Designing a minibinder against a DksA C4-type domain-containing protein

The target was a DksA C4-type domain-containing protein from unclassified Halobacteriales.

Target sequence: MADQTDTEEEQRTTEEEPEESTQEESLDEDIVVDIDSAADSETQLDQLQETVRNQNEEIDELQGLLMDLSTRVADDGGMGVCTDCHGAVVKTKGWFQPTTIECQRCGRVYHEY

Starting binder sequence: MRISDIIAYILFKLSLRKKALREIADAIKNSDDRDSESVRELLIKLTSSPQSTLKAIVKILSKW

This is the structural model for those sequences.
């Protein structure tokens, strides 16, 4: 319900996507399915399975980029976001241990100096 | 709006997307005949939250 509005807060800008998304991954995936509209349902579902796998791999990449961003934000003295538990990722200085960038909620260490 | 709010928002959207992808994968696994109506419904679910938009935002932020 609210996620639908949220999932495409640029949905009207991305609804131009029927025009541009012919070149985007989702349109390429749609075109592959549309091109194979004469193909049987099993072939179309196999193509959908490959799409799901590719999108999962991309999500993993994006989460890695967000982890790097969170680490940079914390290095600059701000607060990042933990990719595991969404807790605060901050630089922590210890007198008897190295300075680290770590999540204050789950303890994940993002960087040691 | 703080950068941590943006990161948290995008991480939340990515987790919902992963959950939706898992549900689609399970539906494909459980379908024997994979009729055209089932394929159409899965395509609608897959495209309702296009990942390409989230990718573009993350790529912009990663260079910030």
């Amino acid at each position: 319900m609210a996620d639908q509005t949220d999932t495409e807060e640029e949905q009207r800008t991305t609804e131009e996507e029927p025009e541009e998304s012919t070149q985007e991954e989702s349109l390429d995936e749609d075109i592959v399915v549309d091109i194979d509209s004469a193909a049987d349902s099993e072939t179309q579902l196999d193509q959908l399975q490959e799409t799901v796998r590719n999108q999962n791999e991309e999500i993993d990449e994006l989460q890695g980029l967000l982890m790097d961003l969170s680490t940079r934000v914390a290095d600059d003295g701000g607060m990042g976001v933990c990719t595991d538990c969404h807790g605060a990722v901050v630089k922590t200085k210890g007198w008897f241990q190295p300075t680290t960038i770590e999540c204050q909620r789950c303890g994940r260490v993002y960087h040691e100096y | 709006m703080r950068i941590s709010d943006i990161i948290a928002y995008i991480l939340f959207k990515l987790s919902l997307r992963k959950k939706a992808l898992r549900e689609i994968a399970d539906a494909i696994k459980n379908s024997d005949d994979r009729d055209s109506e089932s394929v159409r419904e899965l395509l609608i679910k897959l495209t309702s939250s296009p990942q390409s938009t989230l990718k573009a935002i993350v790529k912009i932020l990663s260079k910030w």

All structures and binding changes described here were computed by a predictive model, and none was measured.

Candidate 1. Incorporating S4I, K13N, V58W and S62E into the starting binder, the first template, greatly reduced predicted affinity. The model could not place this candidate reliably. In the template, V58 on the third helix had rested against the target's L62, L65 and L66, S4 had touched target M79, and S62 had made a backbone hydrogen bond to target R72. Tryptophan may have been too bulky at 58, but the edits were not tested separately.

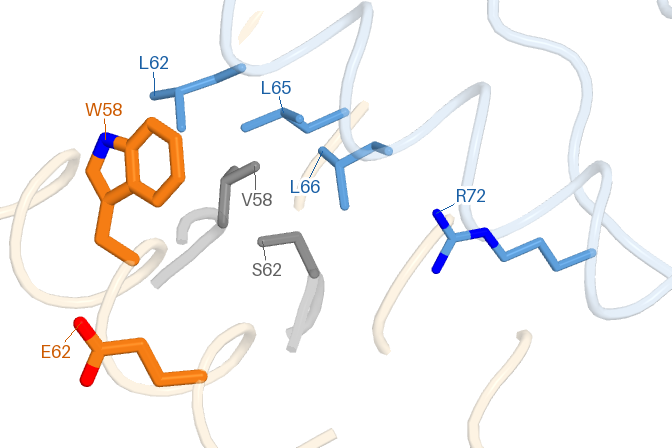
V58W and S62E near target L62, L65, L66 and R72, with old side chains gray, new ones orange and target residues blue. These views use one predicted model apiece and draw its polar contacts as dashes; the text follows the consensus of the predictions, so the two can differ.

Candidate 2. The edits I10L and L54A sharply weakened predicted affinity. No dependable binding arrangement emerged. The binder's I10, on the first helix, had met target L66, while its L54 had no stable partner. Leucine branches differently from isoleucine and alanine leaves space empty, so either could have disturbed packing.

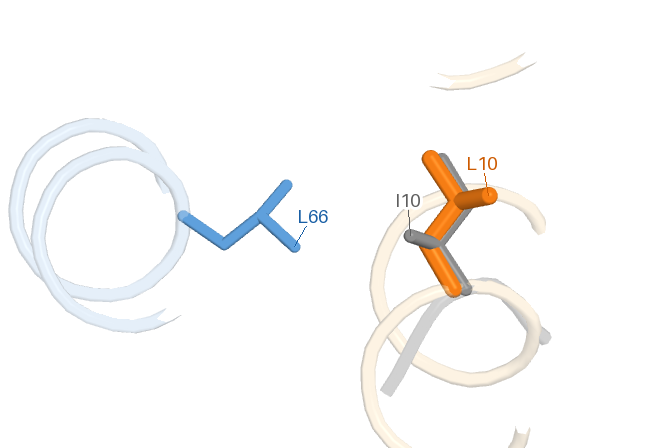
I10L beside target L66.

Candidate 3. The binder was modified through E41R, T47M and V58R, and its predicted affinity rose. It shifted on the target, and R58 kept target L62 while trading the other leucines for salt bridges with target E58 and E61. Arginine plausibly suited this spot because its long stem can lie against a leucine while its charged tip reaches acids. In a binder loop, M47 found target L27, whereas position 41 stayed out of contact. This candidate became the template.

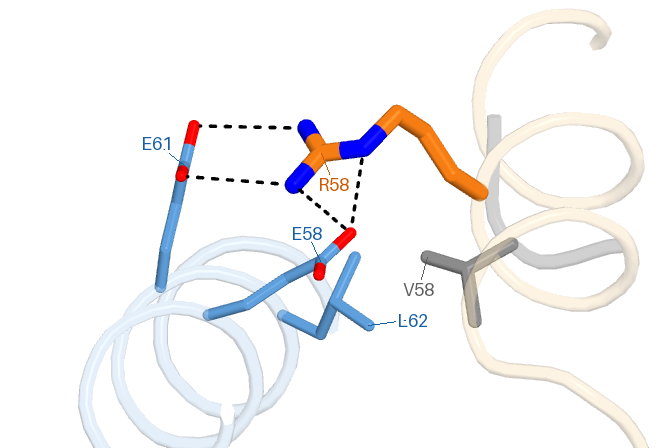
V58R with target E58, E61 and L62, the old binder overlaid on the new pose.

Candidate 4. Incorporating R17M, A25S and Q51L reduced predicted affinity. The binder's R17 had hydrogen-bonded to target Q55 and leaned on I59, but methionine, lacking a hydrogen-bond donor in its side chain, only grazed I59. That loss was a likely cause. S25, like the alanine before it, just brushed target V52, and L51 gained only faint contact with target I31 and Q55.

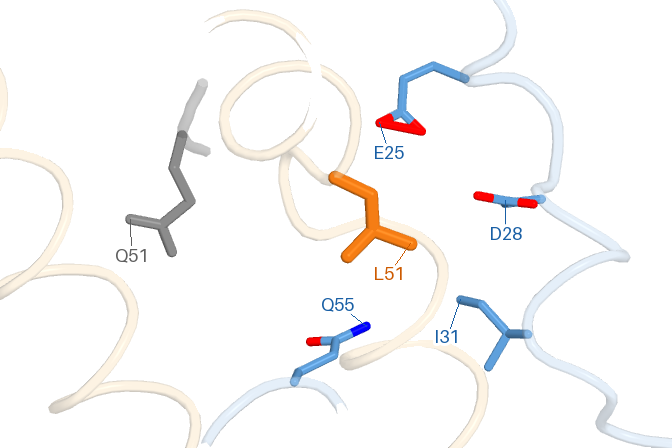
Q51L near target E25, D28, I31 and Q55, the old binder overlaid on the new pose.

Candidate 5. The edits L21V, M47K and I57L improved predicted affinity. The binder moved again. Its smaller V21 kept target V52 but released Q55 and N56, and L57 moved from target L62 to L65 and L66. K47 gave up target L27 and formed a backbone-to-backbone hydrogen bond with target V32, which needs no particular side chain. The new fit apparently outweighed the loss of binder K18's bonds to target N56 and D60. All three edits entered the template.

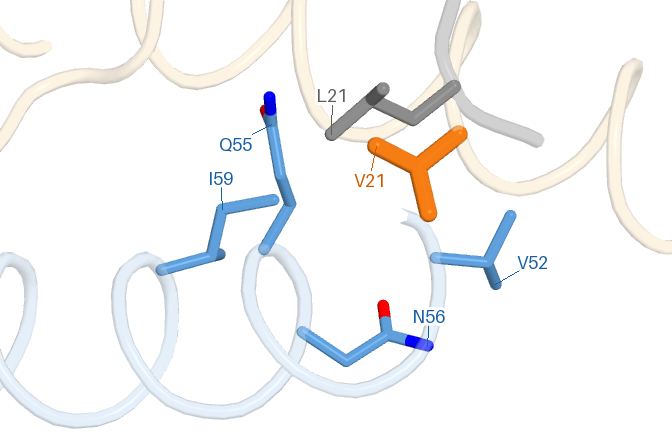
L21V among target V52, Q55, N56 and I59.

Candidate 6. With P50R and L61W, predicted affinity fell steeply. The model gave no trustworthy complex. The binder's L61 had nestled among target L65, D68, L69 and R72, a site that tryptophan may have overfilled. P50 had lain against target E58, and replacing this rigid residue could also have loosened the loop before the third helix.

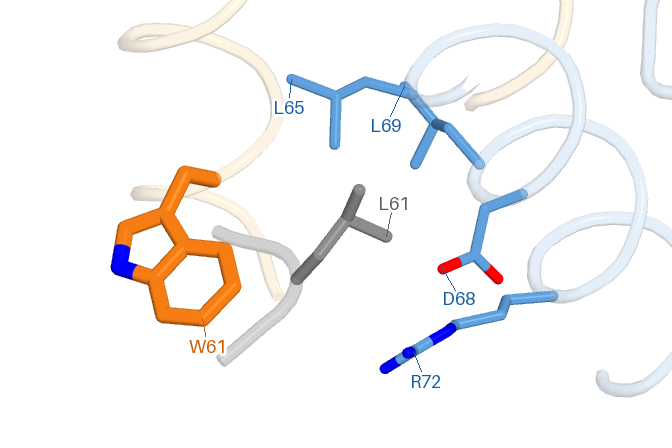
L61W with target L65, D68, L69 and R72, the candidate overlaid on the template's pose.

Candidate 7. Incorporating S4F and L57V boosted predicted affinity. Where serine had reached only target M79, the ring of F4 also covered G80 and V81. V57 retained target L65 and L66 and added L62, suggesting that a compact side chain fitted well among these leucines. The binder's L54 also picked up target L65. Either edit could have supplied the gain, and both were carried forward.

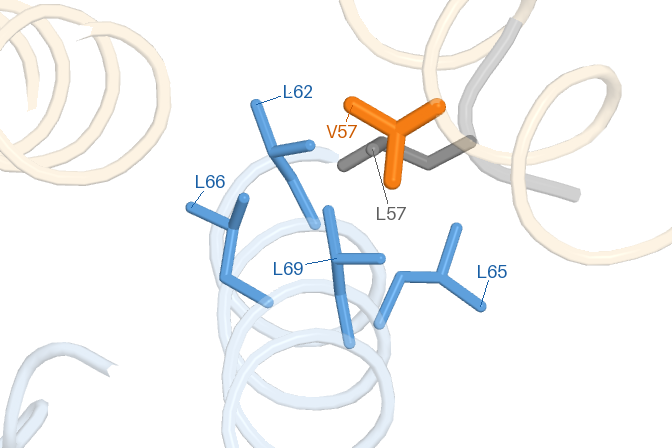
L57V against target L62, L65, L66 and L69.

Candidate 8. The edits I3L, L14I and I28L weakened predicted affinity. Each exchanged isomers along the first helix, and each thinned the contacts. L3 only skimmed target V73, I14 lost target I59, and L28 kept target L48 but lost L45 and Q49. Shape seemed to matter even with size and hydrophobicity unchanged, and the template stood.

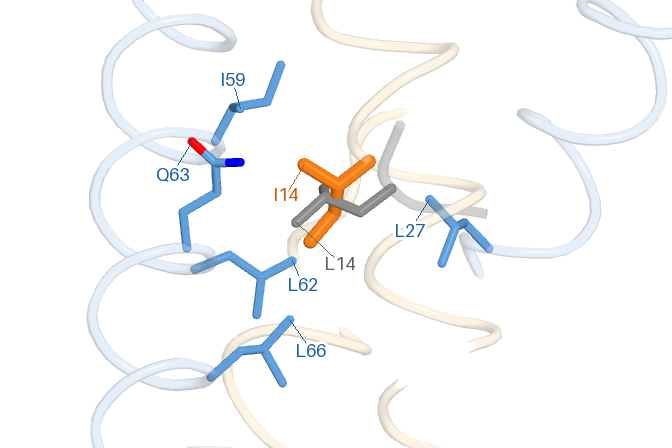
L14I near target L27, I59, L62, Q63 and L66.

Candidate 9. After I7M and K55H, predicted affinity fell a long way. M7 preserved isoleucine's contacts with target L69 and V81 and added G80, while binder position 55 had no lasting partner before or after. Elsewhere, the binder's W64 lost its hydrogen bond to target D76, and contacts with target S41 and L65 thinned. These changes did not readily explain so large a drop.

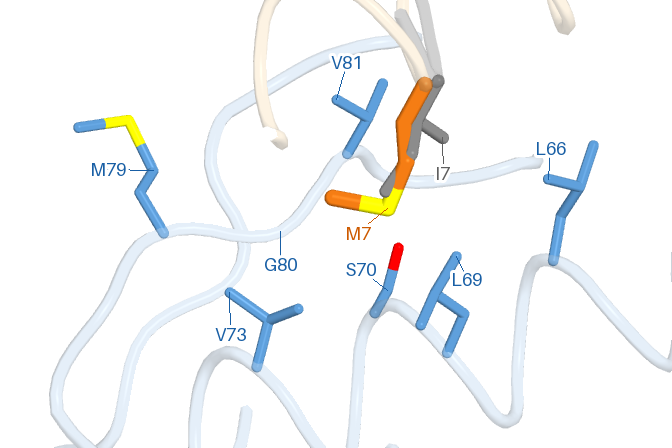
I7M near target L69, V73, M79, G80 and V81.

Candidate 10. Incorporating V57Y and W64K greatly reduced predicted affinity. The binder's placement became uncertain. Tyrosine probably crowded the target leucines that had accommodated isoleucine, leucine and valine at 57. Lysine also removed the binder's terminal ring, which had spanned target L69, R72, V73 and D76, so either edit could have been responsible.

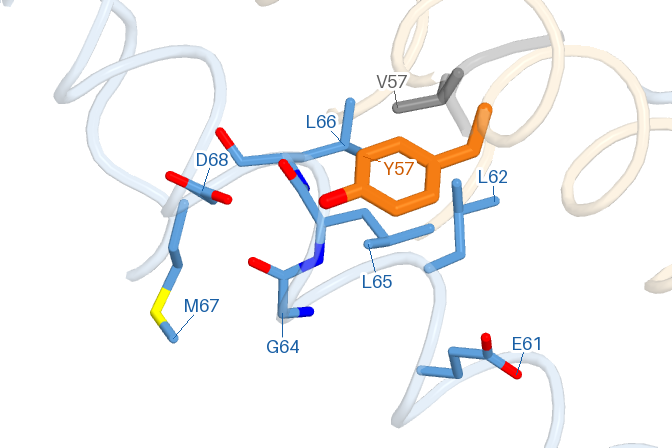
V57Y near target E61, L62, L65 and L66, the candidate overlaid on the template's pose.

Candidate 11. The edits F4E, S15D, I28L and I44L improved predicted affinity. D15 made a hydrogen bond to target H86 that serine had not, and the binder's K13 gained a salt bridge with target D28. These polar links may have offset some lost packing, since E4 kept only target M79 and L28 only target L48. Position 44 remained off the interface. I28L had also appeared in candidate 8, so its own effect stayed unclear. All four edits joined the template.

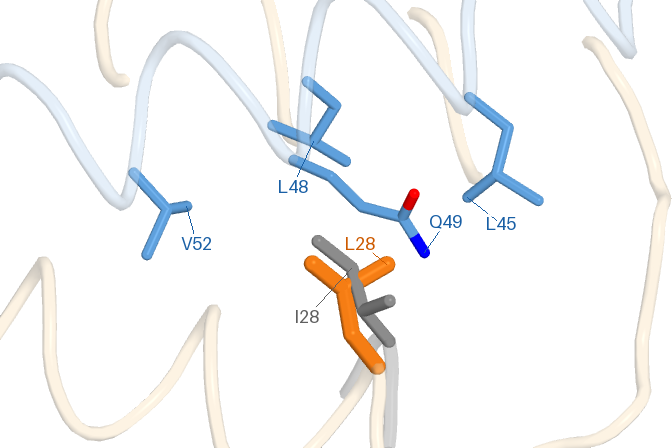
I28L near target L45, L48, Q49 and V52.

Candidate 12. When the binder took L46H, S49E and Q51R, its predicted affinity dropped sharply. No reliable complex was found. The binder's L46 had sat against target T51, V52 and Q55, and its Q51 had hydrogen-bonded to target E58. S49 had lain close to target D28, D30 and E58, so a glutamate there may have been repelled.

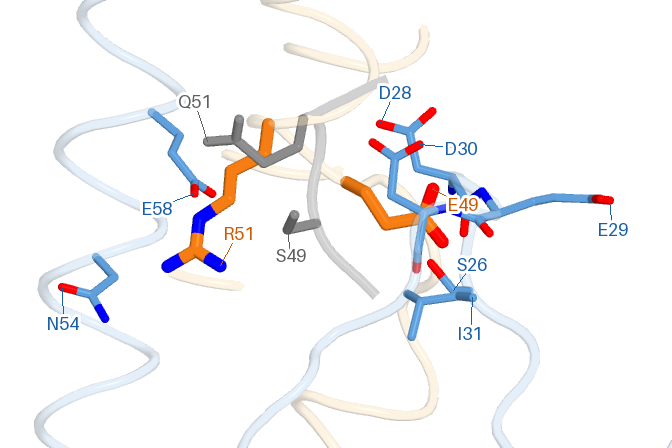
S49E and Q51R near target D28, E29, D30 and E58, the candidate overlaid on the template's pose.

Candidate 13. Incorporating I3V, L11V and V57I cut predicted affinity severely. The shorter V3 scarcely reached target V73, and I57 lost target L62. V11 kept leucine's partners, target L66, T83 and H86, and added V81. The contacts changed too little to account for the full drop, although valine's poor helix-forming tendency may have contributed.

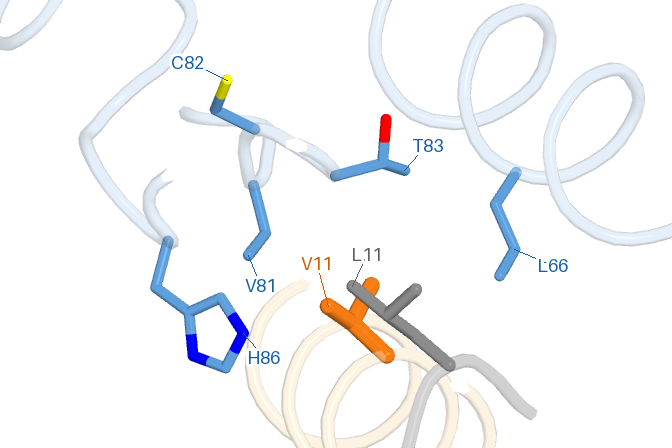
L11V among target L66, V81, C82, T83 and H86.

Candidate 14. The edits I7L, R17N, L46K and L54R greatly weakened predicted affinity. The model could not settle on a binding mode. Asparagine removed the charge with which binder R17 had paired with target D28. Charges also replaced the binder's L46, beside target V52, and L54, beside target L62, where burying them would probably be costly. I7L reshaped a side chain that had met target L69 and V81.

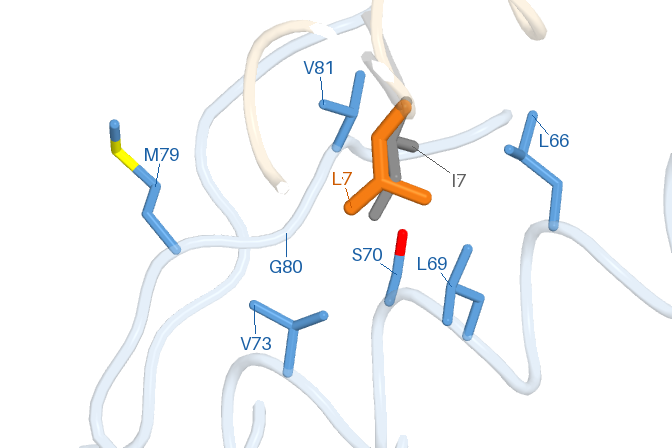
I7L near target L66, L69, V73, M79 and V81.

Candidate 15. Through L16I, L42M and L54F, predicted affinity fell. Binder position 16 stayed clear of the target, and M42 met target L48 as leucine had. F54 kept target L62 but lost E58 and E61. The ring may have nudged the binder out of place, since its I10, L11 and W64 lost target L62, H86 and R72, respectively.

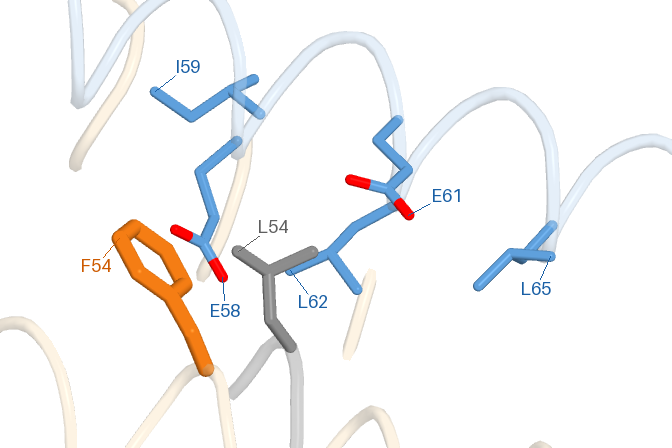
L54F with target E58, I59, E61, L62 and L65.

Candidate 16. Incorporating E4W and A8P greatly reduced predicted affinity. W4 lost glutamate's contact with target M79. P8 sat more firmly against target V81 than alanine had, but proline cannot donate a backbone hydrogen bond and probably distorted the first helix. The binder's I3, V57 and I60 also let go of target V73, L66 and L69, respectively.

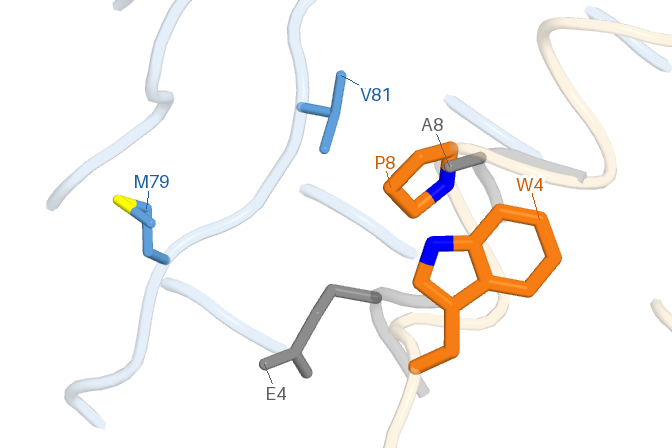
A8P and E4W near target M79 and V81.

Candidate 11 was the best design overall, with a confidently modelled interface and far better predicted binding than the start. It carried S4E, S15D, L21V, I28L, E41R, I44L, T47K, I57V and V58R.

Final binder sequence: MRIEDIIAYILFKLDLRKKAVREIADALKNSDDRDSESVRRLLLKLKSSPQSTLKAVRKILSKW

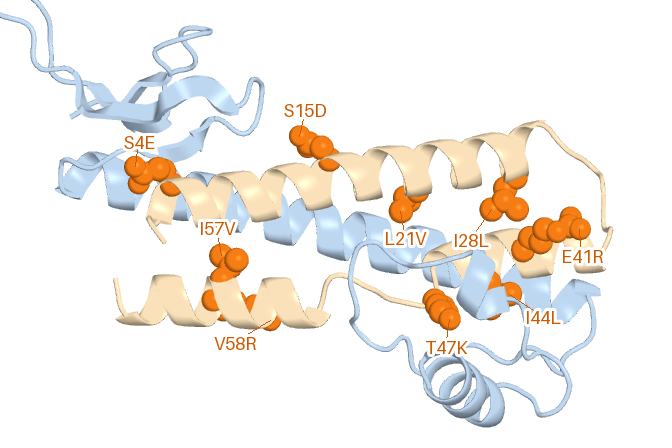
The final complex, with the target pale blue, the binder pale orange and side chains that differ from the start as orange spheres.

For this target, the predictions favor well-fitted aliphatic side chains along its helical hydrophobic face. The binder's I3, I7, I10, L11, L14, V57, I60 and L61 covered the stretch from target I59 to V73, with W64 at its end. At the other end, binder L28, V39, L42 and L43 gathered around target L48, and L46 met target V52.

Around that face, the predictions favor complementary polar groups: binder K13 and R17 for target D28, R58 for target E61, D15 for target H86, and Q51 for target E58. Binder positions 4 and 47 accepted quite different side chains.

They disfavor larger rings at binder positions 54, 57 and 61, polar replacements for L46, an acid at 49, loss of R17 and proline within the first helix. Even isomer swaps at 3, 7, 10 and 14 appeared only in candidates with weaker predicted binding. Because every candidate combined edits, these preferences remain inferences.